The target is a DUF7684 domain-containing protein from Caulobacter, and the sequence used here may be just one domain of it. Its binding site spans strand residues and the helices and loops around them, mixing hydrophobic side chains with acidic ones.

Target sequence: MSTLAYLHLPPGAPPATLPVAAPFKAVLVLETPADPVWRARVSTWLVDSGCLYAMTWGAGCEAWHDAIDDAFIAAHPAGLPDDDQLIMTTWHDDESLDEVADFAAHAAVHPSGDLADALVLHIADRPHEAAVLATFRTPRPAC

The binder is a nanobody, which starts as: QVQLQESGGGLVQPGGSLRLSCAASGTIIAFSVMGWYRQAPGKERELVASISPFDITSYAESVEGRFTISRDNVKNTLYLQMNSLKPEDTAMYYCRDFNTSSWGQGTQVTVSS

Computed backbone of the complex, before any changes:
Amino acid sequence: MSTLAYLHLPPGAPPATLPVAAPFKAVLVLETPADPVWRARVSTWLVDSGCLYAMTWGAGCEAWHDAIDDAFIAAHPAGLPDDDQLIMTTWHDDESLDEVADFAAHAAVHPSGDLADALVLHIADRPHEAAVLATFRTPRPAC
Amino acid sequence: QVQLQESGGGLVQPGGSLRLSCAASGTIIAFSVMGWYRQAPGKERELVASISPFDITSYAESVEGRFTISRDNVKNTLYLQMNSLKPEDTAMYYCRDFNTSSWGQGTQVTVSS
């Protein structure tokens, strides 16, 4: 059984209480541009909270991907940990959100094992939980 | 400039095999999550296989047991070995690098009944 949770975070807002247990994977659904300082703060928060696989999609997804990598490196000044504690990051340009949801469900595999807990982090001015989560409800194999 | 160049597609009979290649330049695929997508005419694009920098692989249910993703880090080339091919495997196949958000041009696989 996997847990799929939703968290809306308007740009500039302080990080909220996570609705998932560590370790988890995260899909960042990015609707609005974000200040680099705030992006770095959210990225640090994700890393410190136990995110081991981050997938970014939308506005500034490459910059968010890089910020999460930077936050992980900064959290390990004595050197990177073993593979089962390394964060994986991907960014998804030229893909639909449906394609990212399929990737998150089936391809986002980590050396630590199954990351059963998934967070959809919605960076947007307004929440849209039902519509966003509908995309992430388990893509069904056509076979 | 990241370039991904697929090859190895073609026409094959059901039950046949093909090996697709994706030669990469401008990126080091050993450090990337890589994948193979396919798209049949009139259908949505489907992720069929992926491989992580840690060699952890994943497959679509429709191809598991028949397709094998691999890479050669010396040649910087991604592969898809496709066995027991079926008419429903007919599609354009694309290579993808998820760490540079790059796509190949595609190579056609046609399984004639």

Numbering is sequential along each chain, not by an antibody scheme. Every structure and binding outcome here comes from computation, and none is measured.

At the start, the binder's CDR3 loop runs along target residues T89 to E95, while CDR2 covers target M88 and V109 to P111. Binder framework residues Y37 and R45 meet target E95 and E99, respectively.

The first trial is N99K+S101I in CDR3. Binder N99 hydrogen-bonds to target T89 and W91, while binder S101 rests against W91 and bonds to the target's D93 backbone. Predicted affinity is severely compromised. No reliable binding pose emerges, perhaps because both small polar side chains are replaced, though neither change can be blamed alone.

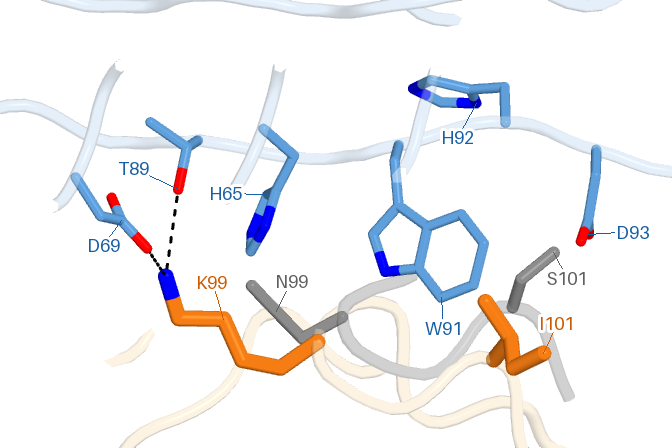
N99K+S101I, with old side chains gray, new ones orange, and target H65, D69, T89, W91, H92 and D93 blue. Each close-up shows one of several predicted models, with close polar atoms joined by dashes; the text counts only contacts that most of the models share.

Again from the starting design, I56Q changes a CDR2 isoleucine lying against target V109, H110 and P111. The change seems to help predicted binding. Glutamine keeps those contacts and adds a hydrogen bond to the H110 backbone, a plausible source of the gain. I56Q is carried forward.

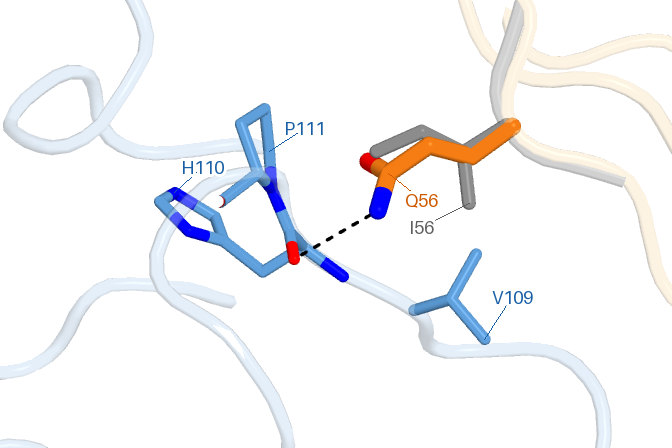
I56Q beside target V109, H110 and P111.

F54N+S101L alters two loops. In CDR2, F54 contacts target D83, L86, M88 and P111; in CDR3, S101 touches target W91 and now bonds to both backbone and side chain of D93. Introduced into this binder, the pair is a major predicted setback, leaving no dependable pose. Lost aromatic packing, lost hydrogen bonds or both could be responsible.

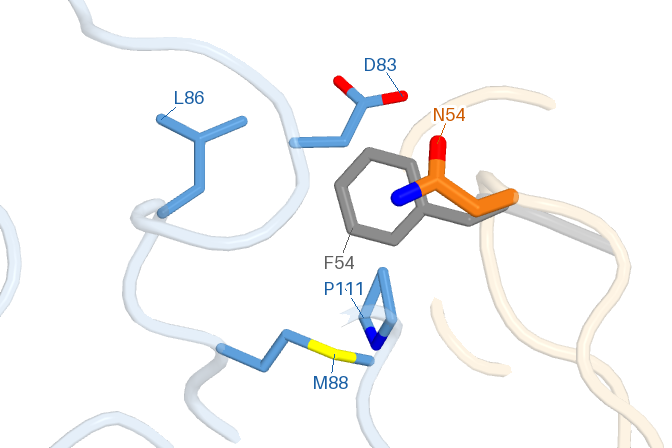
F54N overlaid on the earlier design's pose, with target D83, L86, M88 and P111.

S101D changes only the serine beside target W91 and D93. Expected affinity falls far below that of the best design so far, and the binder cannot be placed with confidence. Aspartate cannot donate the hydrogen bond that a hydroxyl can, and its charge probably sits badly near target D93, D94 and E95.

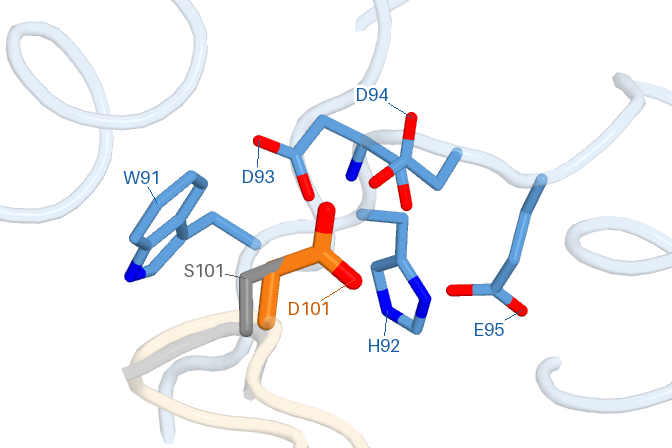
S101D overlaid on the earlier pose, with target W91, H92, D93, D94 and E95.

S58A removes a CDR2 hydroxyl from a residue that bonds to the target's H106 backbone and touches A107. The change seems to do little to modelled binding and is not kept. Alanine only grazes those residues, which suggests that the hydrogen bond contributes little, as often happens when water can take its place.

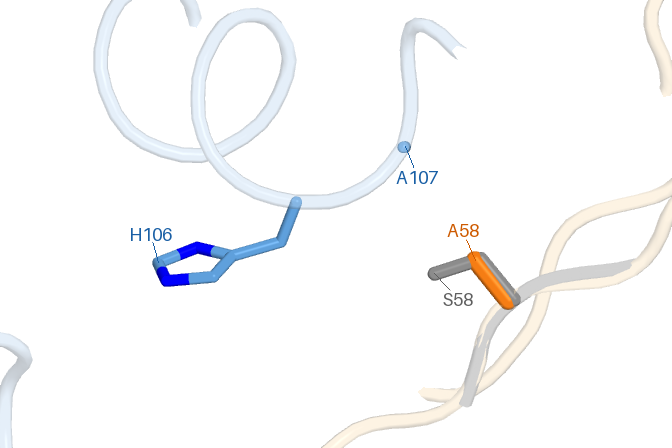
S58A beside target H106 and A107.

V33F enlarges a CDR1 valine seated against target T90 and F103. In this binder, it is predicted to be a large setback. No convincing complex forms, and the likely explanation is that a space suited to valine cannot hold a phenyl ring.

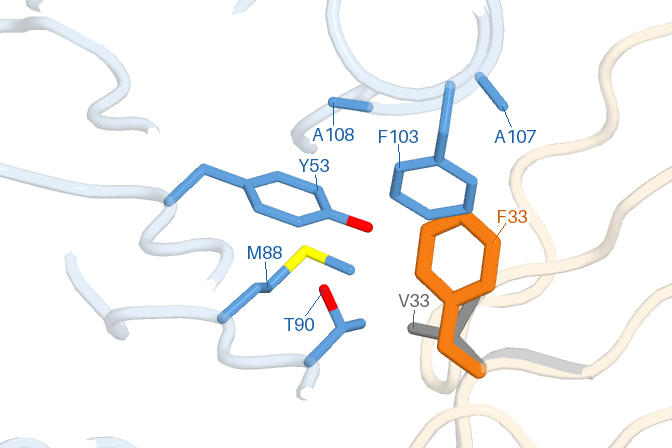
V33F overlaid on the earlier pose, with target Y53, M88, T90, F103, A107 and A108.

F98P+N99D changes neighbours in CDR3. Binder F98 contacts target T90, H92 and F103, and both it and binder N99 use their backbones to bond to target W91. Computed affinity is badly compromised, and the pose is uncertain. Proline lacks both an aromatic ring and a backbone NH, while aspartate adds negative charge near an acidic surface, so either might do the damage.

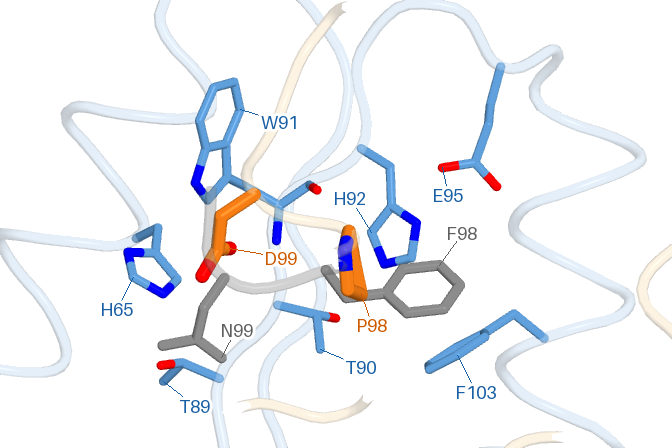
F98P+N99D overlaid on the earlier pose, with target H65, T89, T90, W91, H92, E95 and F103.

Q56Y replaces the glutamine that lies along target V109 to P111 and bonds to the H110 backbone. The change seems to hurt predicted binding greatly. Without a trustworthy pose there are no new contacts to read, but tyrosine's rigid ring may be too bulky for this spot.

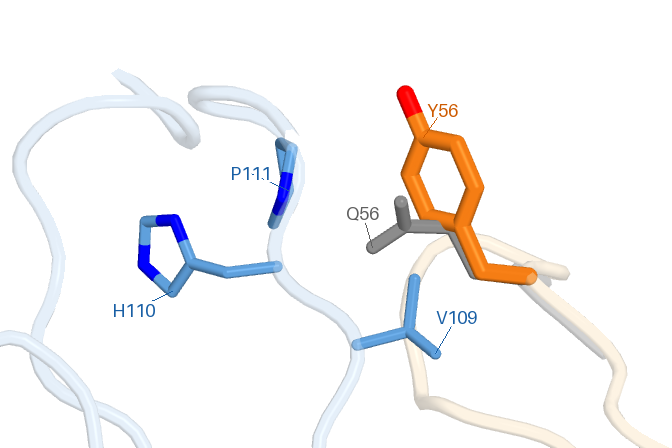
Q56Y beside target V109, H110 and P111.

S101L is now tried alone, replacing the serine that meets target W91 and D93. It is a severe setback for modelled binding, with no settled pose. Leucine removes the hydroxyl and probably crowds the target loop. This change could explain the F54N+S101L result by itself, so the effect of F54N remains unknown.

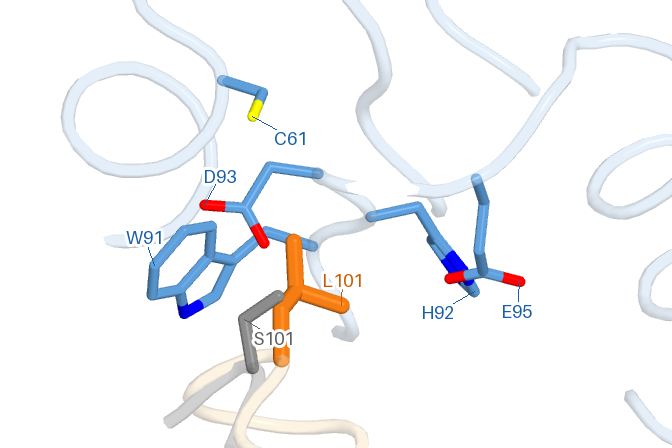
S101L overlaid on the earlier pose, with target C61, W91, H92, D93 and E95.

R96Y replaces a CDR3 arginine that forms a salt bridge with target E95 and bonds to the D93 backbone. Predicted affinity drops sharply, and the binder's placement becomes unreliable. Tyrosine has neither arginine's positive charge nor its flexible reach, both of which presumably suit this acidic loop.

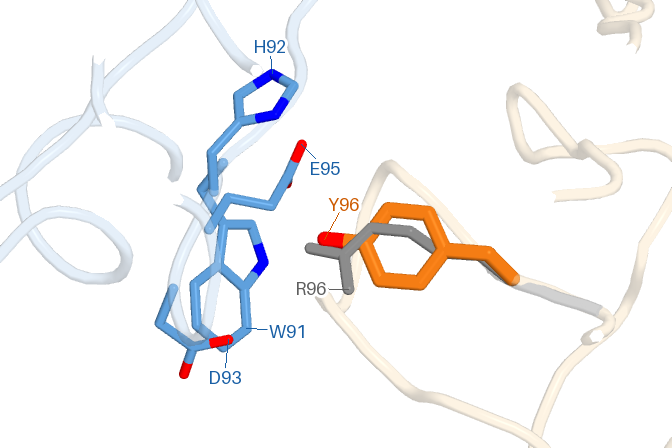
R96Y overlaid on the earlier pose, with target W91, H92, D93 and E95.

S101V puts a compact, branched side chain in place of the serine at target W91 and D93. The change seems to hurt badly in the prediction, which yields no credible pose. Valine, leucine and aspartate are all larger than serine and all lack its hydroxyl, so size, hydrogen bonding or both probably matter here.

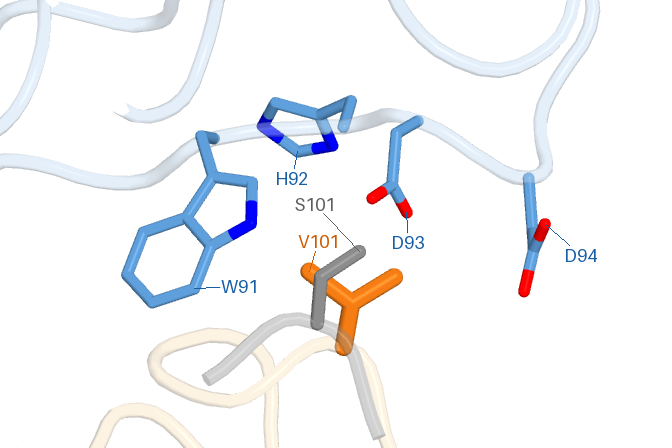
S101V beside target W91, H92, D93 and D94.

F98L swaps out the CDR3 ring that contacts target T90, H92 and F103. Introduced into this binder, it is a predicted setback, though milder than F98P+N99D. Leucine still touches T90 and F103 and keeps the backbone bond to target W91, but loses H92. Binder Y37 also loses its bond to target E95, suggesting that the ring helps seat the surrounding interface.

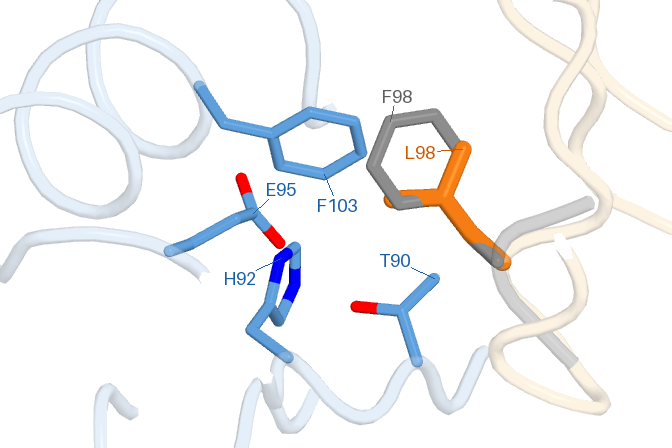
F98L beside target T90, H92, E95 and F103.

The best design so far still carries only I56Q. On it, S52N changes a CDR2 serine that merely brushes target M88. Predicted affinity is greatly improved. Asparagine settles against M88 and hydrogen-bonds to the target's V109 backbone, apparently spanning a gap that serine cannot. S52N is kept.

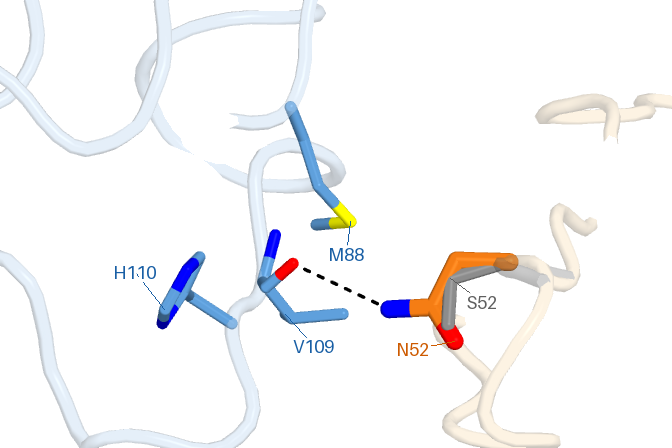
S52N beside target M88, V109 and H110.

I28D puts a charge in CDR1, replacing an isoleucine with no consistent target contact. The change seems to help computed binding and joins the best design so far. Aspartate makes no lasting contact either, so the contacts do not explain the gain.

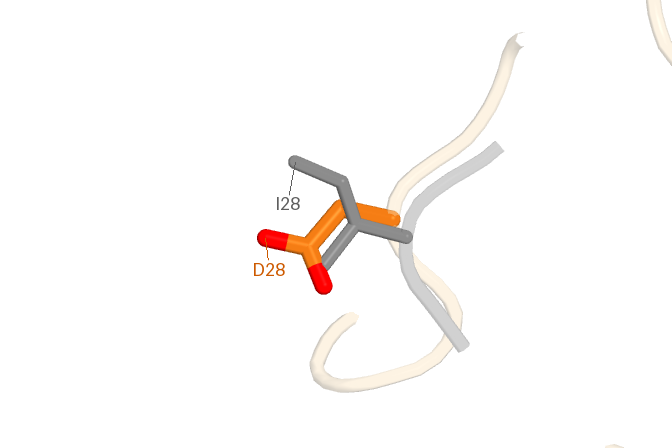
I28D, with no target residue close enough to be drawn.

S32N+Q56L changes a CDR1 serine without regular target contact and the CDR2 glutamine bonded to the target's H110 backbone. Together they are a predicted improvement for binding, and both are carried forward. Binder N32 finds no stable partner, while L56 keeps the packing against target V109, H110 and P111 without the hydrogen bond. Binder R96 also loses a bond to the target's W91 backbone. Leucine may suit the nonpolar valine and proline, but the credit cannot be assigned to either change.

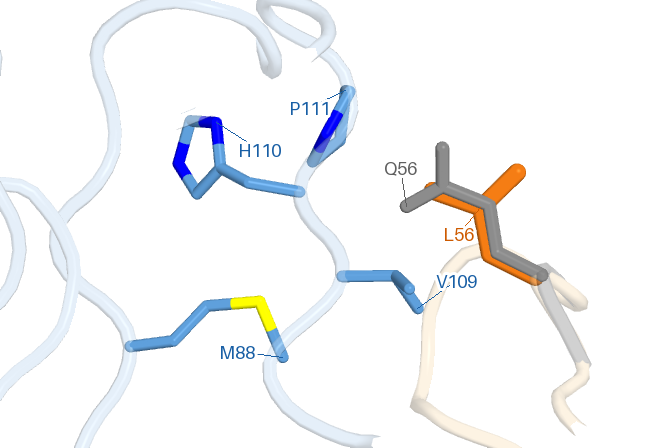
Q56L beside target M88, V109, H110 and P111.

L56E+T100N replaces that leucine on target V109 to P111, along with a CDR3 threonine that skims target W91. Expected affinity is compromised, and the pair is dropped. Binder E56 bonds to the target's H110 backbone and touches H110 and P111 but loses V109, while binder N100 still only skims W91. Binder S58 gains a bond to the target's H106 backbone. The extra hydrogen bonds may fail to offset lost packing or added charge, although T100N could also contribute.

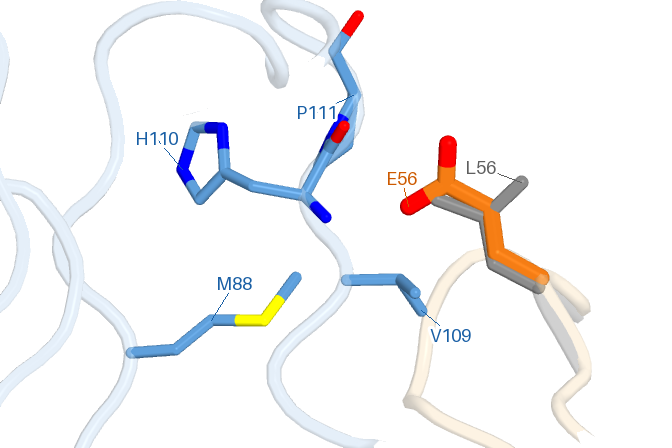
L56E beside target M88, V109, H110 and P111.

The best design overall is I28D+S32N+S52N+I56L. It has a confidently modelled interface and is predicted to bind far better than the start.

Final sequence: QVQLQESGGGLVQPGGSLRLSCAASGTDIAFNVMGWYRQAPGKERELVASINPFDLTSYAESVEGRFTISRDNVKNTLYLQMNSLKPEDTAMYYCRDFNTSSWGQGTQVTVSS

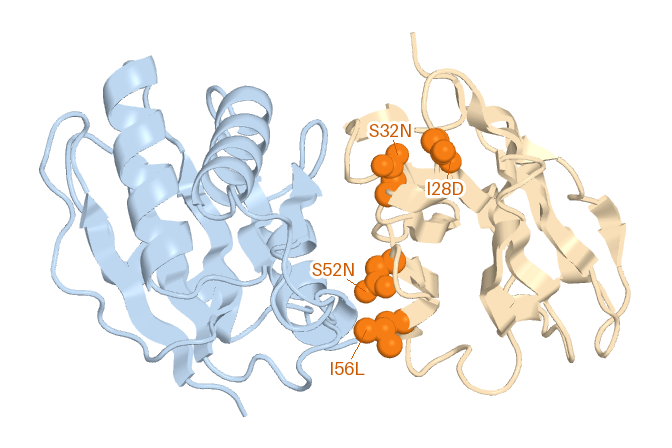
The whole final complex, with the target pale blue, the binder pale orange, and side chains that differ from the start as orange spheres.

For this target, the predictions favor a CDR3 with arginine at 96 against target E95, phenylalanine at 98 over target T90, H92 and F103, and serine at 101 beside target W91 and D93. Binder N99 bonds to target H65, T89 and W91, and binder F54 covers target L86, M88 and P111, but neither is tested alone. Framework Y37 and R45 supply further, untested polar contacts.

In CDR2, they favor asparagine at 52 to reach the target's V109 backbone, and a medium-sized, uncharged side chain such as leucine or glutamine at 56; the hydroxyl at 58 appears dispensable. In CDR1, they favor compact valine at 33 and, for unclear reasons, aspartate at 28. They argue against aromatic bulk at binder positions 33, 56 and 96, against giving up the ring at 98, and against larger hydrophobic or acidic side chains at 101.